# Interface swaps in a minibinder for a SprT-like protein

The target is a SprT-like domain-containing protein from Pseudomonadota.

Target sequence: MLTIRGGKQYEKRIAQITIDWAISNLSLGDKKFTLRLLIQALEDCYGECLPDKRRWLSDIPYSFVIKINAGMTIRDFVSTLIHEMIHVRQYIEDTWTHDGERECEELEMFLTDKLWQSGLI

Starting binder: MAGRKNPANGKIPAEEIERFFKILLSMVDSPAARRILLAGFERALKNLDVSHSEFLKNLDRVYEEAKKQ

The two are predicted to dock like this:
Amino acid sequence: MLTIRGGKQYEKRIAQITIDWAISNLSLGDKKFTLRLLIQALEDCYGECLPDKRRWLSDIPYSFVIKINAGMTIRDFVSTLIHEMIHVRQYIEDTWTHDGERECEELEMFLTDKLWQSGLI
Amino acid sequence: MAGRKNPANGKIPAEEIERFFKILLSMVDSPAARRILLAGFERALKNLDVSHSEFLKNLDRVYEEAKKQ
């Protein structure tokens, strides 16, 4: 289950497209998790992903909150969401090594370019 | 989990304008709304020297006008 709060309507539209695409391209479609996306002003970062400690659905094994900065370029907004979705996969699959950023550094731009070429955005 | 810093604003590339207006056009149905968006798109392509924040303010204004149709 995905919920999107905050931001402009076009930011929510871009986010919905990007997250749906990332779920498919990261092979998360058969995983059970919840995701709350909060589009808001952030002081010192583009975005972050944290486990959601407010787990109200006991039969859903994973819950996440992603915060993403409002007002970025489309490229930065999309690449940041993809970055945070890689962390979602790392958490669900327990493939988190060190701080998890090396995999993001290796995949973020490749996946963003793939989405760009898809024509969905 | 790591955060990322906000980028510095610069001149807006034409491709960014094109992608934003592609998204906006997908969000409206009426011919009047589409005409307003296309006029805004043409104006934005003629004024690439605005900051990203100024571009976003202009984008918001055009979209809200289009939605009223």

Every structure and binding outcome described here is computed, not measured.

## Helix 1

K22L, in binder helix 1, is predicted to be severely damaging. The lysine hydrogen-bonds to the backbone of target G119 and I121 and rests against I121. With leucine, the complex has no reliable placement. Leucine's side chain cannot donate hydrogen bonds, which may explain the loss. The starting design remains the incumbent, the best so far.

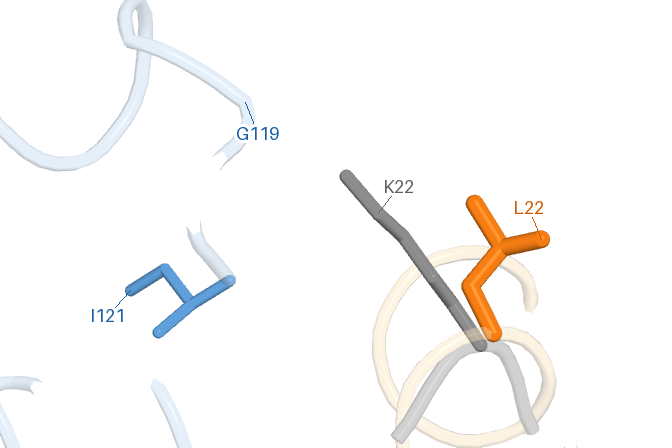
K22L near target G119 and I121, with the old side chain gray, the new one orange and target residues blue. Only one of the repeated predictions is pictured each time, with dashes for its possible hydrogen bonds; the text follows the consensus of the predictions, so the two can differ.

F20M, on the same helix, sends computed binding sharply down. The phenylalanine lies against target Y10 and I74, whereas the methionine variant cannot be placed with confidence. A flexible chain probably fills this space less well than a flat, rigid ring.

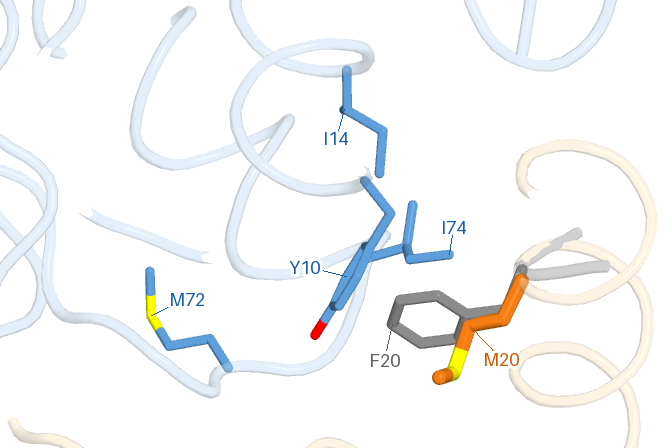
F20M with target Y10, I14, M72 and I74.

L24M is strongly disfavored by the calculation. Binder L24 touches target Y10, and methionine leaves the binding mode uncertain. Both side chains are hydrophobic, so leucine's branched shape may matter here.

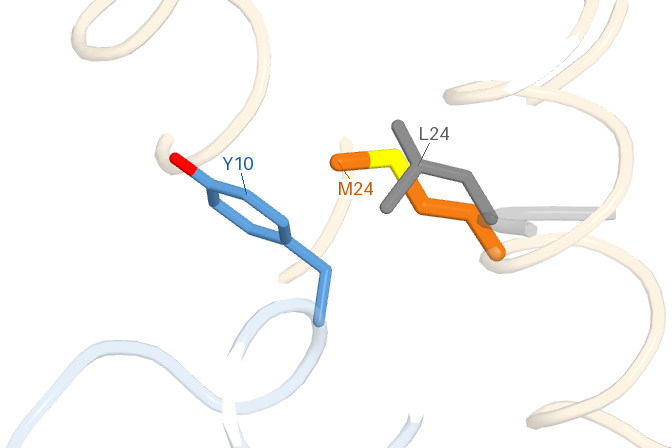
L24M beside target Y10.

L24N underperforms in silico, though less severely. Asparagine only grazes target Y10, and binder L59 loses that ring too, while binder E16 gains a hydrogen bond to the backbone of target R75. The two swaps suggest that this position needs both leucine's shape and its nonpolar surface, and L24 stays.

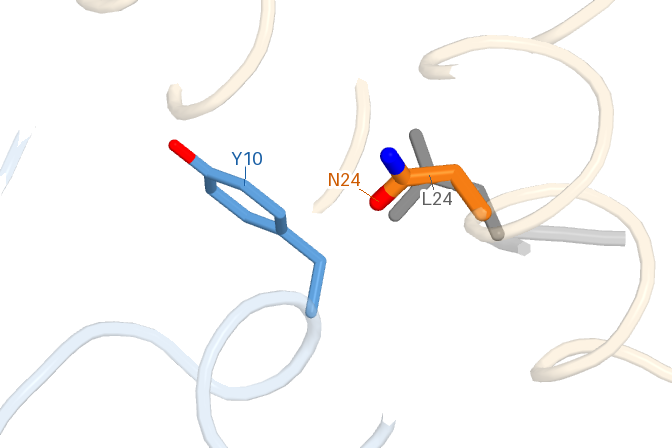
L24N beside target Y10.

## The N-terminal loop

N6H, in the binder's opening loop, is predicted to be tolerated, with no real change. Asparagine makes only glancing contact with target Y46, while the histidine variant forms a backbone hydrogen bond to it. That bond brings no evident benefit, and the incumbent keeps N6.

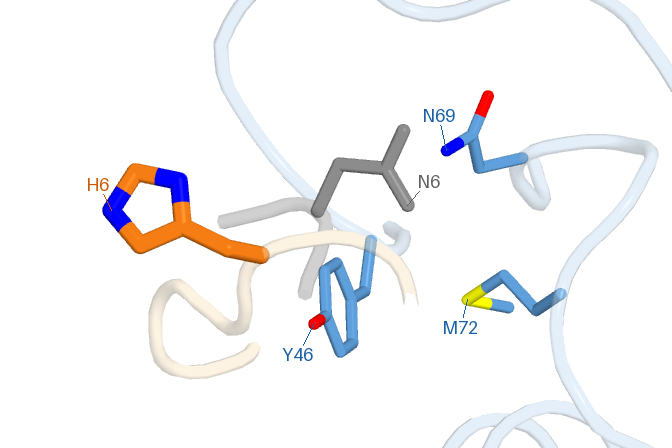
N6H with target Y46, N69 and M72.

K5Y, next door, is expected to enhance affinity. Lysine offers a backbone hydrogen bond to target Y46. Tyrosine instead nestles against target Y46, M72 and D76, hydrogen-bonding to D76 and the T73 backbone. Binder H52 also gains a bond to the target M72 backbone. A broad ring with a polar tip plausibly suits this mixed surface. The variant becomes the incumbent.

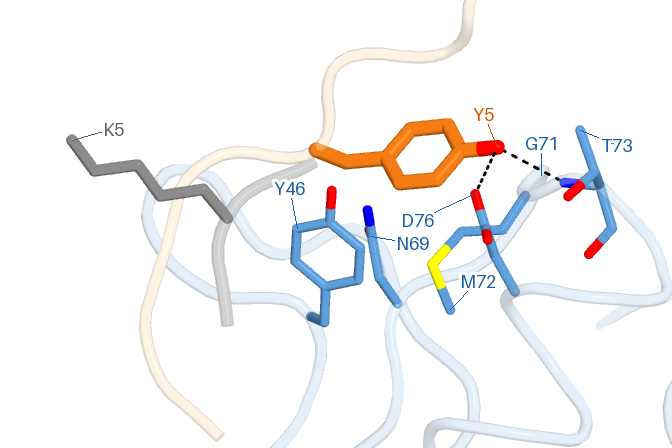
K5Y with target Y46, M72, T73 and D76, the old binder overlaid on the new pose.

## Around target Y10, I74 and Y46

With M27S, computed binding falls steeply. The methionine, on binder helix 1, spreads across target Q9, Y10 and R13, and the serine variant yields no dependable pose. Serine is probably too short and polar to cover that stretch of target helix.

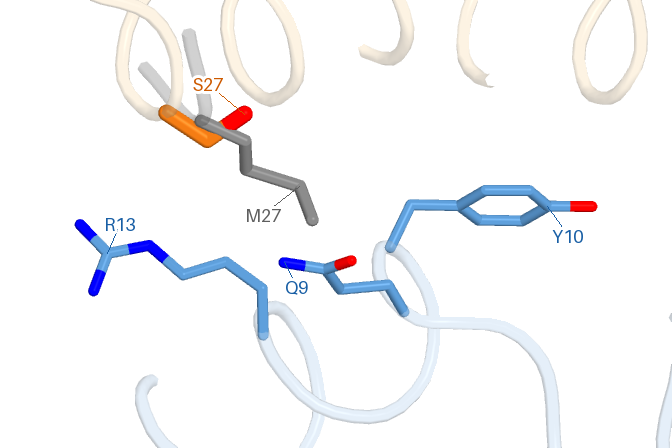
M27S with target Q9, Y10 and R13.

Y5D, in the binder loop, is disfavored by the calculation. Aspartate replaces the ring's contacts with just a backbone hydrogen bond to target Y46. Binder R4 gains contact with Y46 and a salt bridge to target E108, but binder H52 loses its bond to target M72, and binder D60 its contact with target Y10. Lost ring surface and a negative charge near target D76 could both contribute.

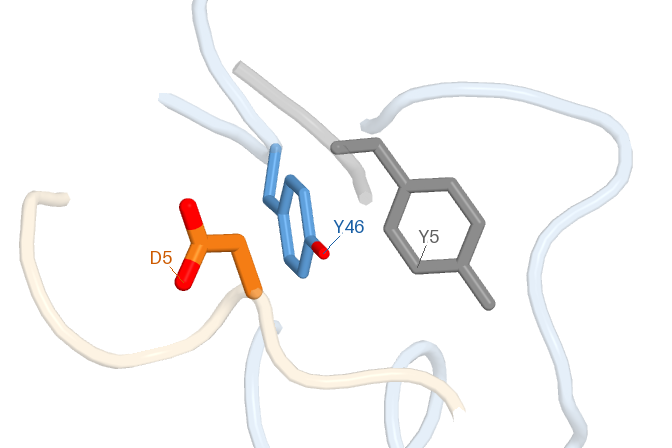
Y5D beside target Y46, the old binder overlaid on the new pose.

D60L, in binder helix 3, is expected to reduce affinity greatly. Aspartate forms a salt bridge with target K8 and a hydrogen bond with target Y10. Leucine still touches both but can make neither bond. Elsewhere, binder I23 loses target R13, L24 loses target Y10, and H52 loses its bond to target G71. The carboxylate may help hold both helices in register.

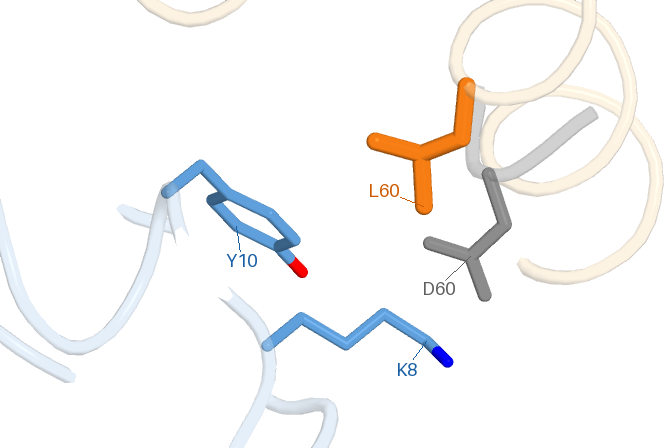
D60L with target K8 and Y10.

E16T underperforms badly in silico. The glutamate, on binder helix 1, lies along target T73 and I74 and hydrogen-bonds to the I74 backbone. No trustworthy complex emerges with threonine, which is neutral and likely too short to reach that backbone.

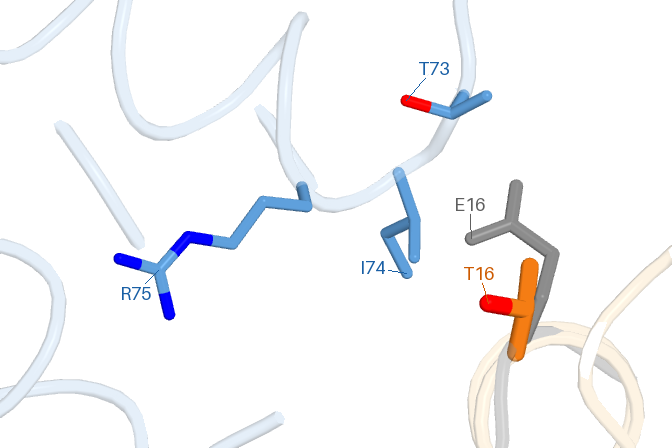
E16T with target T73, I74 and R75, the variant overlaid on the earlier pose.

Y5H is predicted to be highly damaging. Histidine keeps none of the tyrosine's side-chain contacts, making only a backbone hydrogen bond to target Y46. Binder N6 also bonds to Y46 and binder R4 pairs with target E108, while binder Y63 loses its hydrogen bond to target Q9. A ring alone seems insufficient, although the contacts do not explain why histidine fares worse than aspartate. Y5 stays.

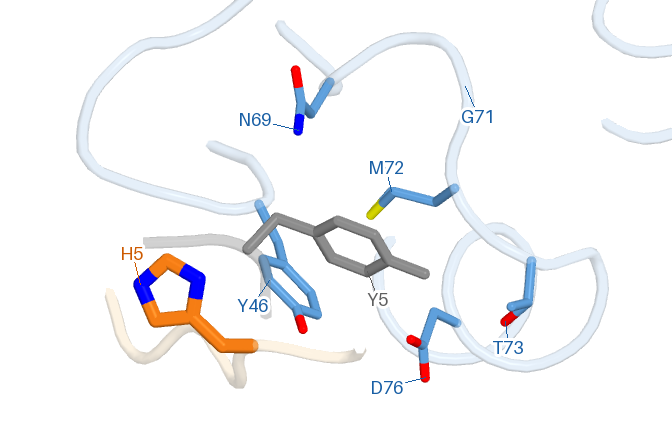
Y5H with target Y46, M72, T73 and D76.

## The target's G71–T73 loop and its neighbors

H52F, in binder helix 3, is predicted to be advantageous. Histidine hydrogen-bonds to the backbone of target G71, M72 and T73. Phenylalanine gives up those bonds yet stays against M72 and T73, and binder D60 loses some contact with target Y10. The contact changes alone do not explain the gain, but a nonpolar ring may cost less to bury. The incumbent now carries K5Y+H52F.

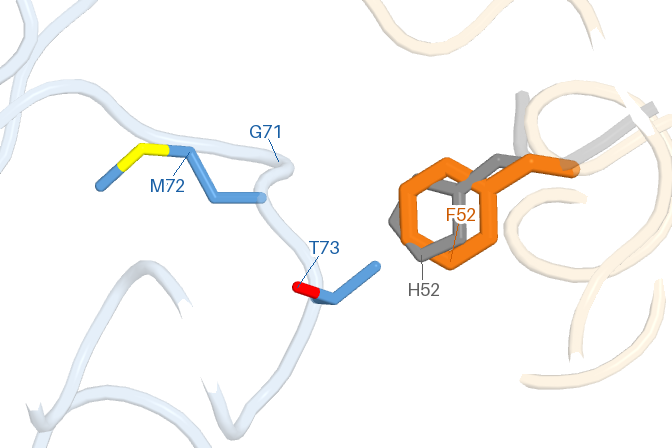
H52F with target G71, M72 and T73.

Y5R leaves computed binding about level. In this incumbent, the binder's tyrosine sits against target C45, Y46 and M72, without its earlier hydrogen bonds. Arginine merely brushes target Y46 and D76. Its positive charge near D76 might offset the lost packing, though no salt bridge appears. The swap is not adopted.

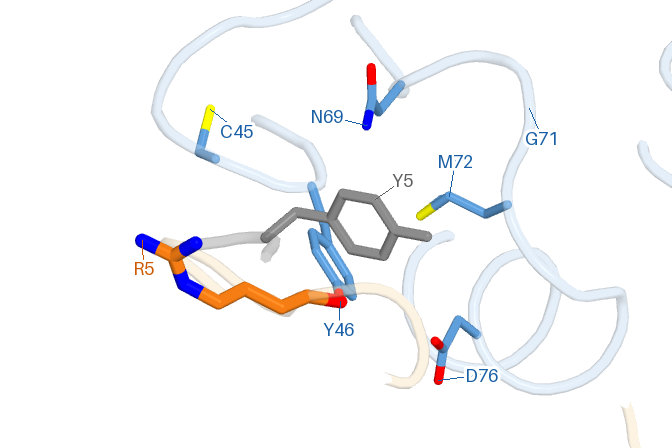
Y5R with target C45, Y46, M72 and D76.

The calculation heavily disfavors L56E. This leucine, on binder helix 3, covers target G71, and glutamate leaves the complex without a credible arrangement. Glycine has no side chain, so its neighbor comes close to the backbone, where burying a charge is probably costly.

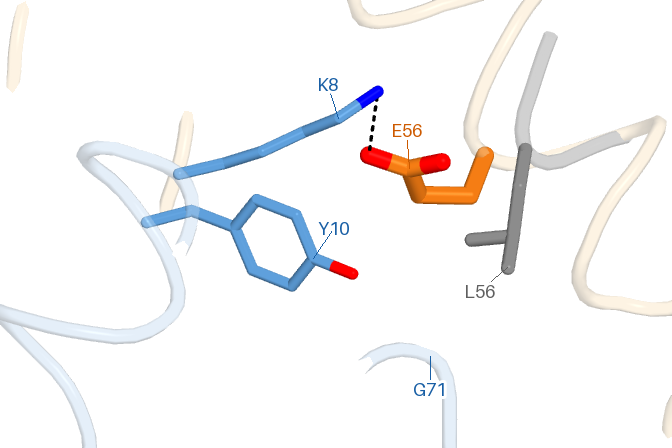
L56E with target K8, Y10 and G71.

E16R is expected to reduce affinity drastically. Binder E16 now hydrogen-bonds to the backbone of both target I74 and R75, and the arginine variant has no well-defined pose. Those residues begin a helix, where exposed backbone NH groups typically welcome a carboxylate. The results with threonine and arginine both fit a need for a negative hydrogen-bond acceptor with enough reach.

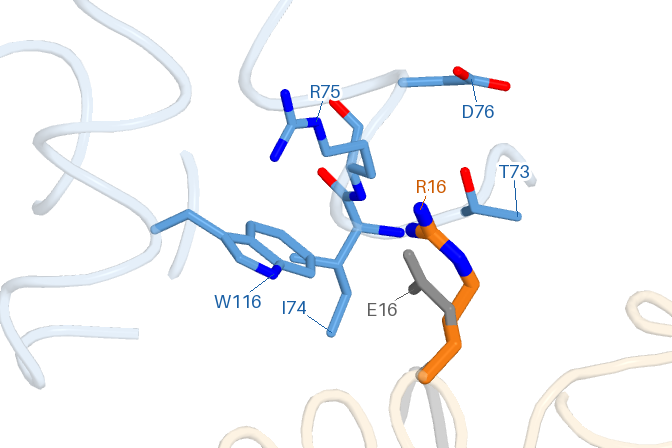
E16R with target T73, I74, R75 and D76, the variant overlaid on the earlier pose.

## The target's C-terminal end

Computed binding drops a long way with K22Y. Tyrosine makes no lasting target contact, forfeiting the lysine's bonds to target G119 and I121. Binder Y5, I23 and L59 lose target M72, R13 and Y10 respectively, although binder R4 gains a salt bridge to target E108. Taken with the leucine variant, this suggests that the chain's end prefers a flexible, positively charged donor.

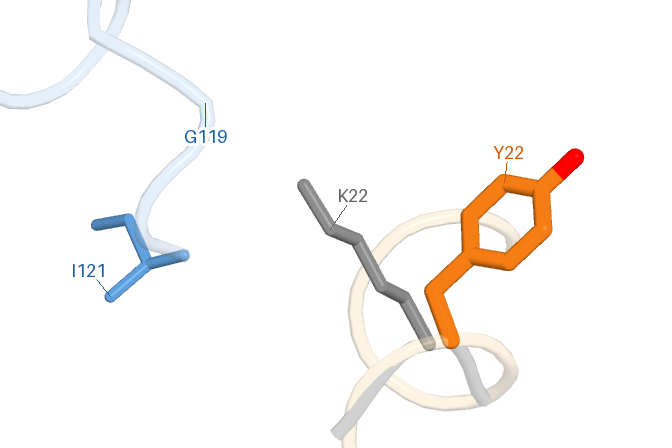
K22Y near target G119 and I121.

E15D, on binder helix 1, underperforms the incumbent in silico. Glutamate touches and hydrogen-bonds to target W116, while aspartate holds no consistent contact. Binder E16 picks up W116 and binder P13 meets target T73, but binder K22 lets go of target I121, and L24 of target Y10. Since the charge is unchanged, the shorter reach is the likely cause.

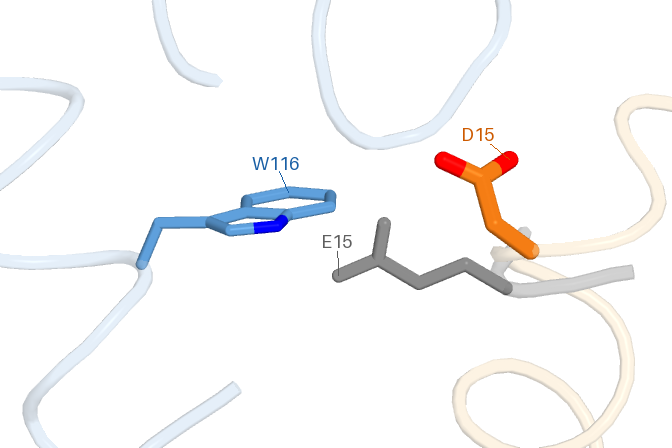
E15D beside target W116.

## The loop beside target Y46

M1E, at the binder's N terminus, is predicted to be neutral. Methionine touches target H87, whereas glutamate only skims target D44, C45 and Y46. The H87 contact therefore seems dispensable, but with nothing gained, the incumbent keeps M1.

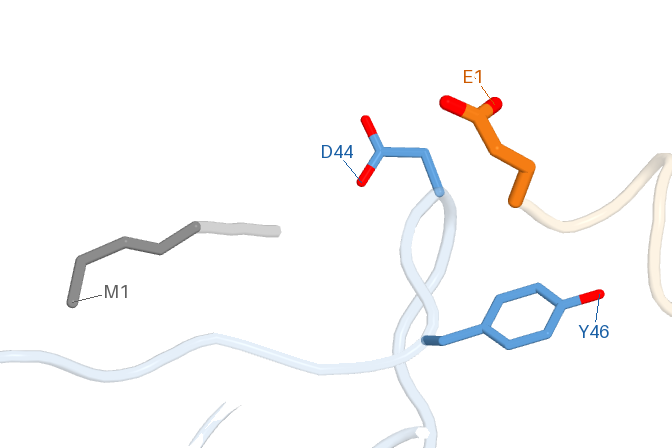
M1E with target D44 and Y46, the old binder overlaid on the new pose.

Y5K, which restores the binder's original lysine, performs about like the incumbent in silico. Lysine hardly reaches target Y46, giving up the ring's contacts with target C45 and M72. Tyrosine's earlier advantage thus appears to depend on context, showing with binder H52 but not with F52. The incumbent is unchanged.

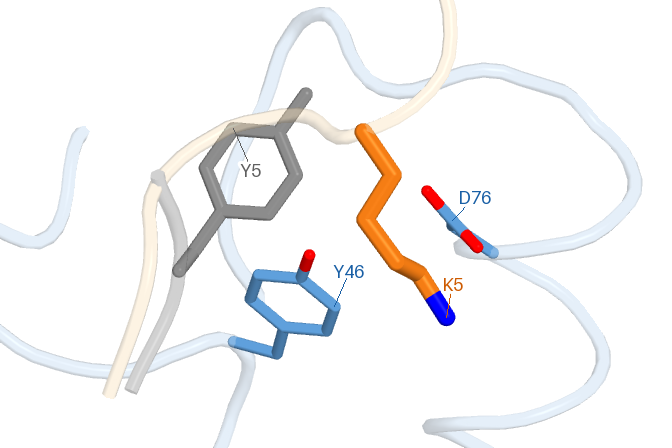
Y5K with target Y46 and D76, the old binder overlaid on the new pose.

## What the target wants

The best design overall is K5Y+H52F, which has a confidently modelled interface and far outperforms the start in silico.

Final binder: MAGRYNPANGKIPAEEIERFFKILLSMVDSPAARRILLAGFERALKNLDVSFSEFLKNLDRVYEEAKKQ

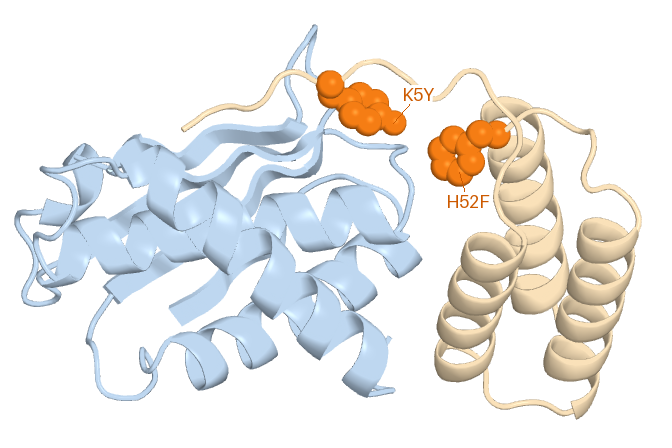
The final complex, target pale blue and binder pale orange, with the changed side chains as orange spheres.

The predictions favor closely fitted nonpolar side chains over target Y10, I74 and the G71–T73 loop: binder F20, L24, M27, F52 and L56. Binder I23, L59 and Y63 also line the target's Q9–I14 stretch, though no swap tests them.

Around that core, they favor charged residues with the reach to make specific bonds. These are binder E16 for the backbone of target I74 and R75, K22 for the backbone of target G119 and I121, E15 for target W116, and D60 for target K8 and Y10.

The binder's opening loop is more forgiving. Positions 1 and 6 accept the swaps tried, and position 5 takes tyrosine or, alongside F52, arginine or lysine, but aspartate and histidine are disfavored there in the H52 background.

The calculations argue against putting polar groups at binder positions 24, 27 or 56, substituting methionine at 20 or 24, shortening the glutamates at 15 or 16, and removing or reversing the charges at 16, 22 or 60.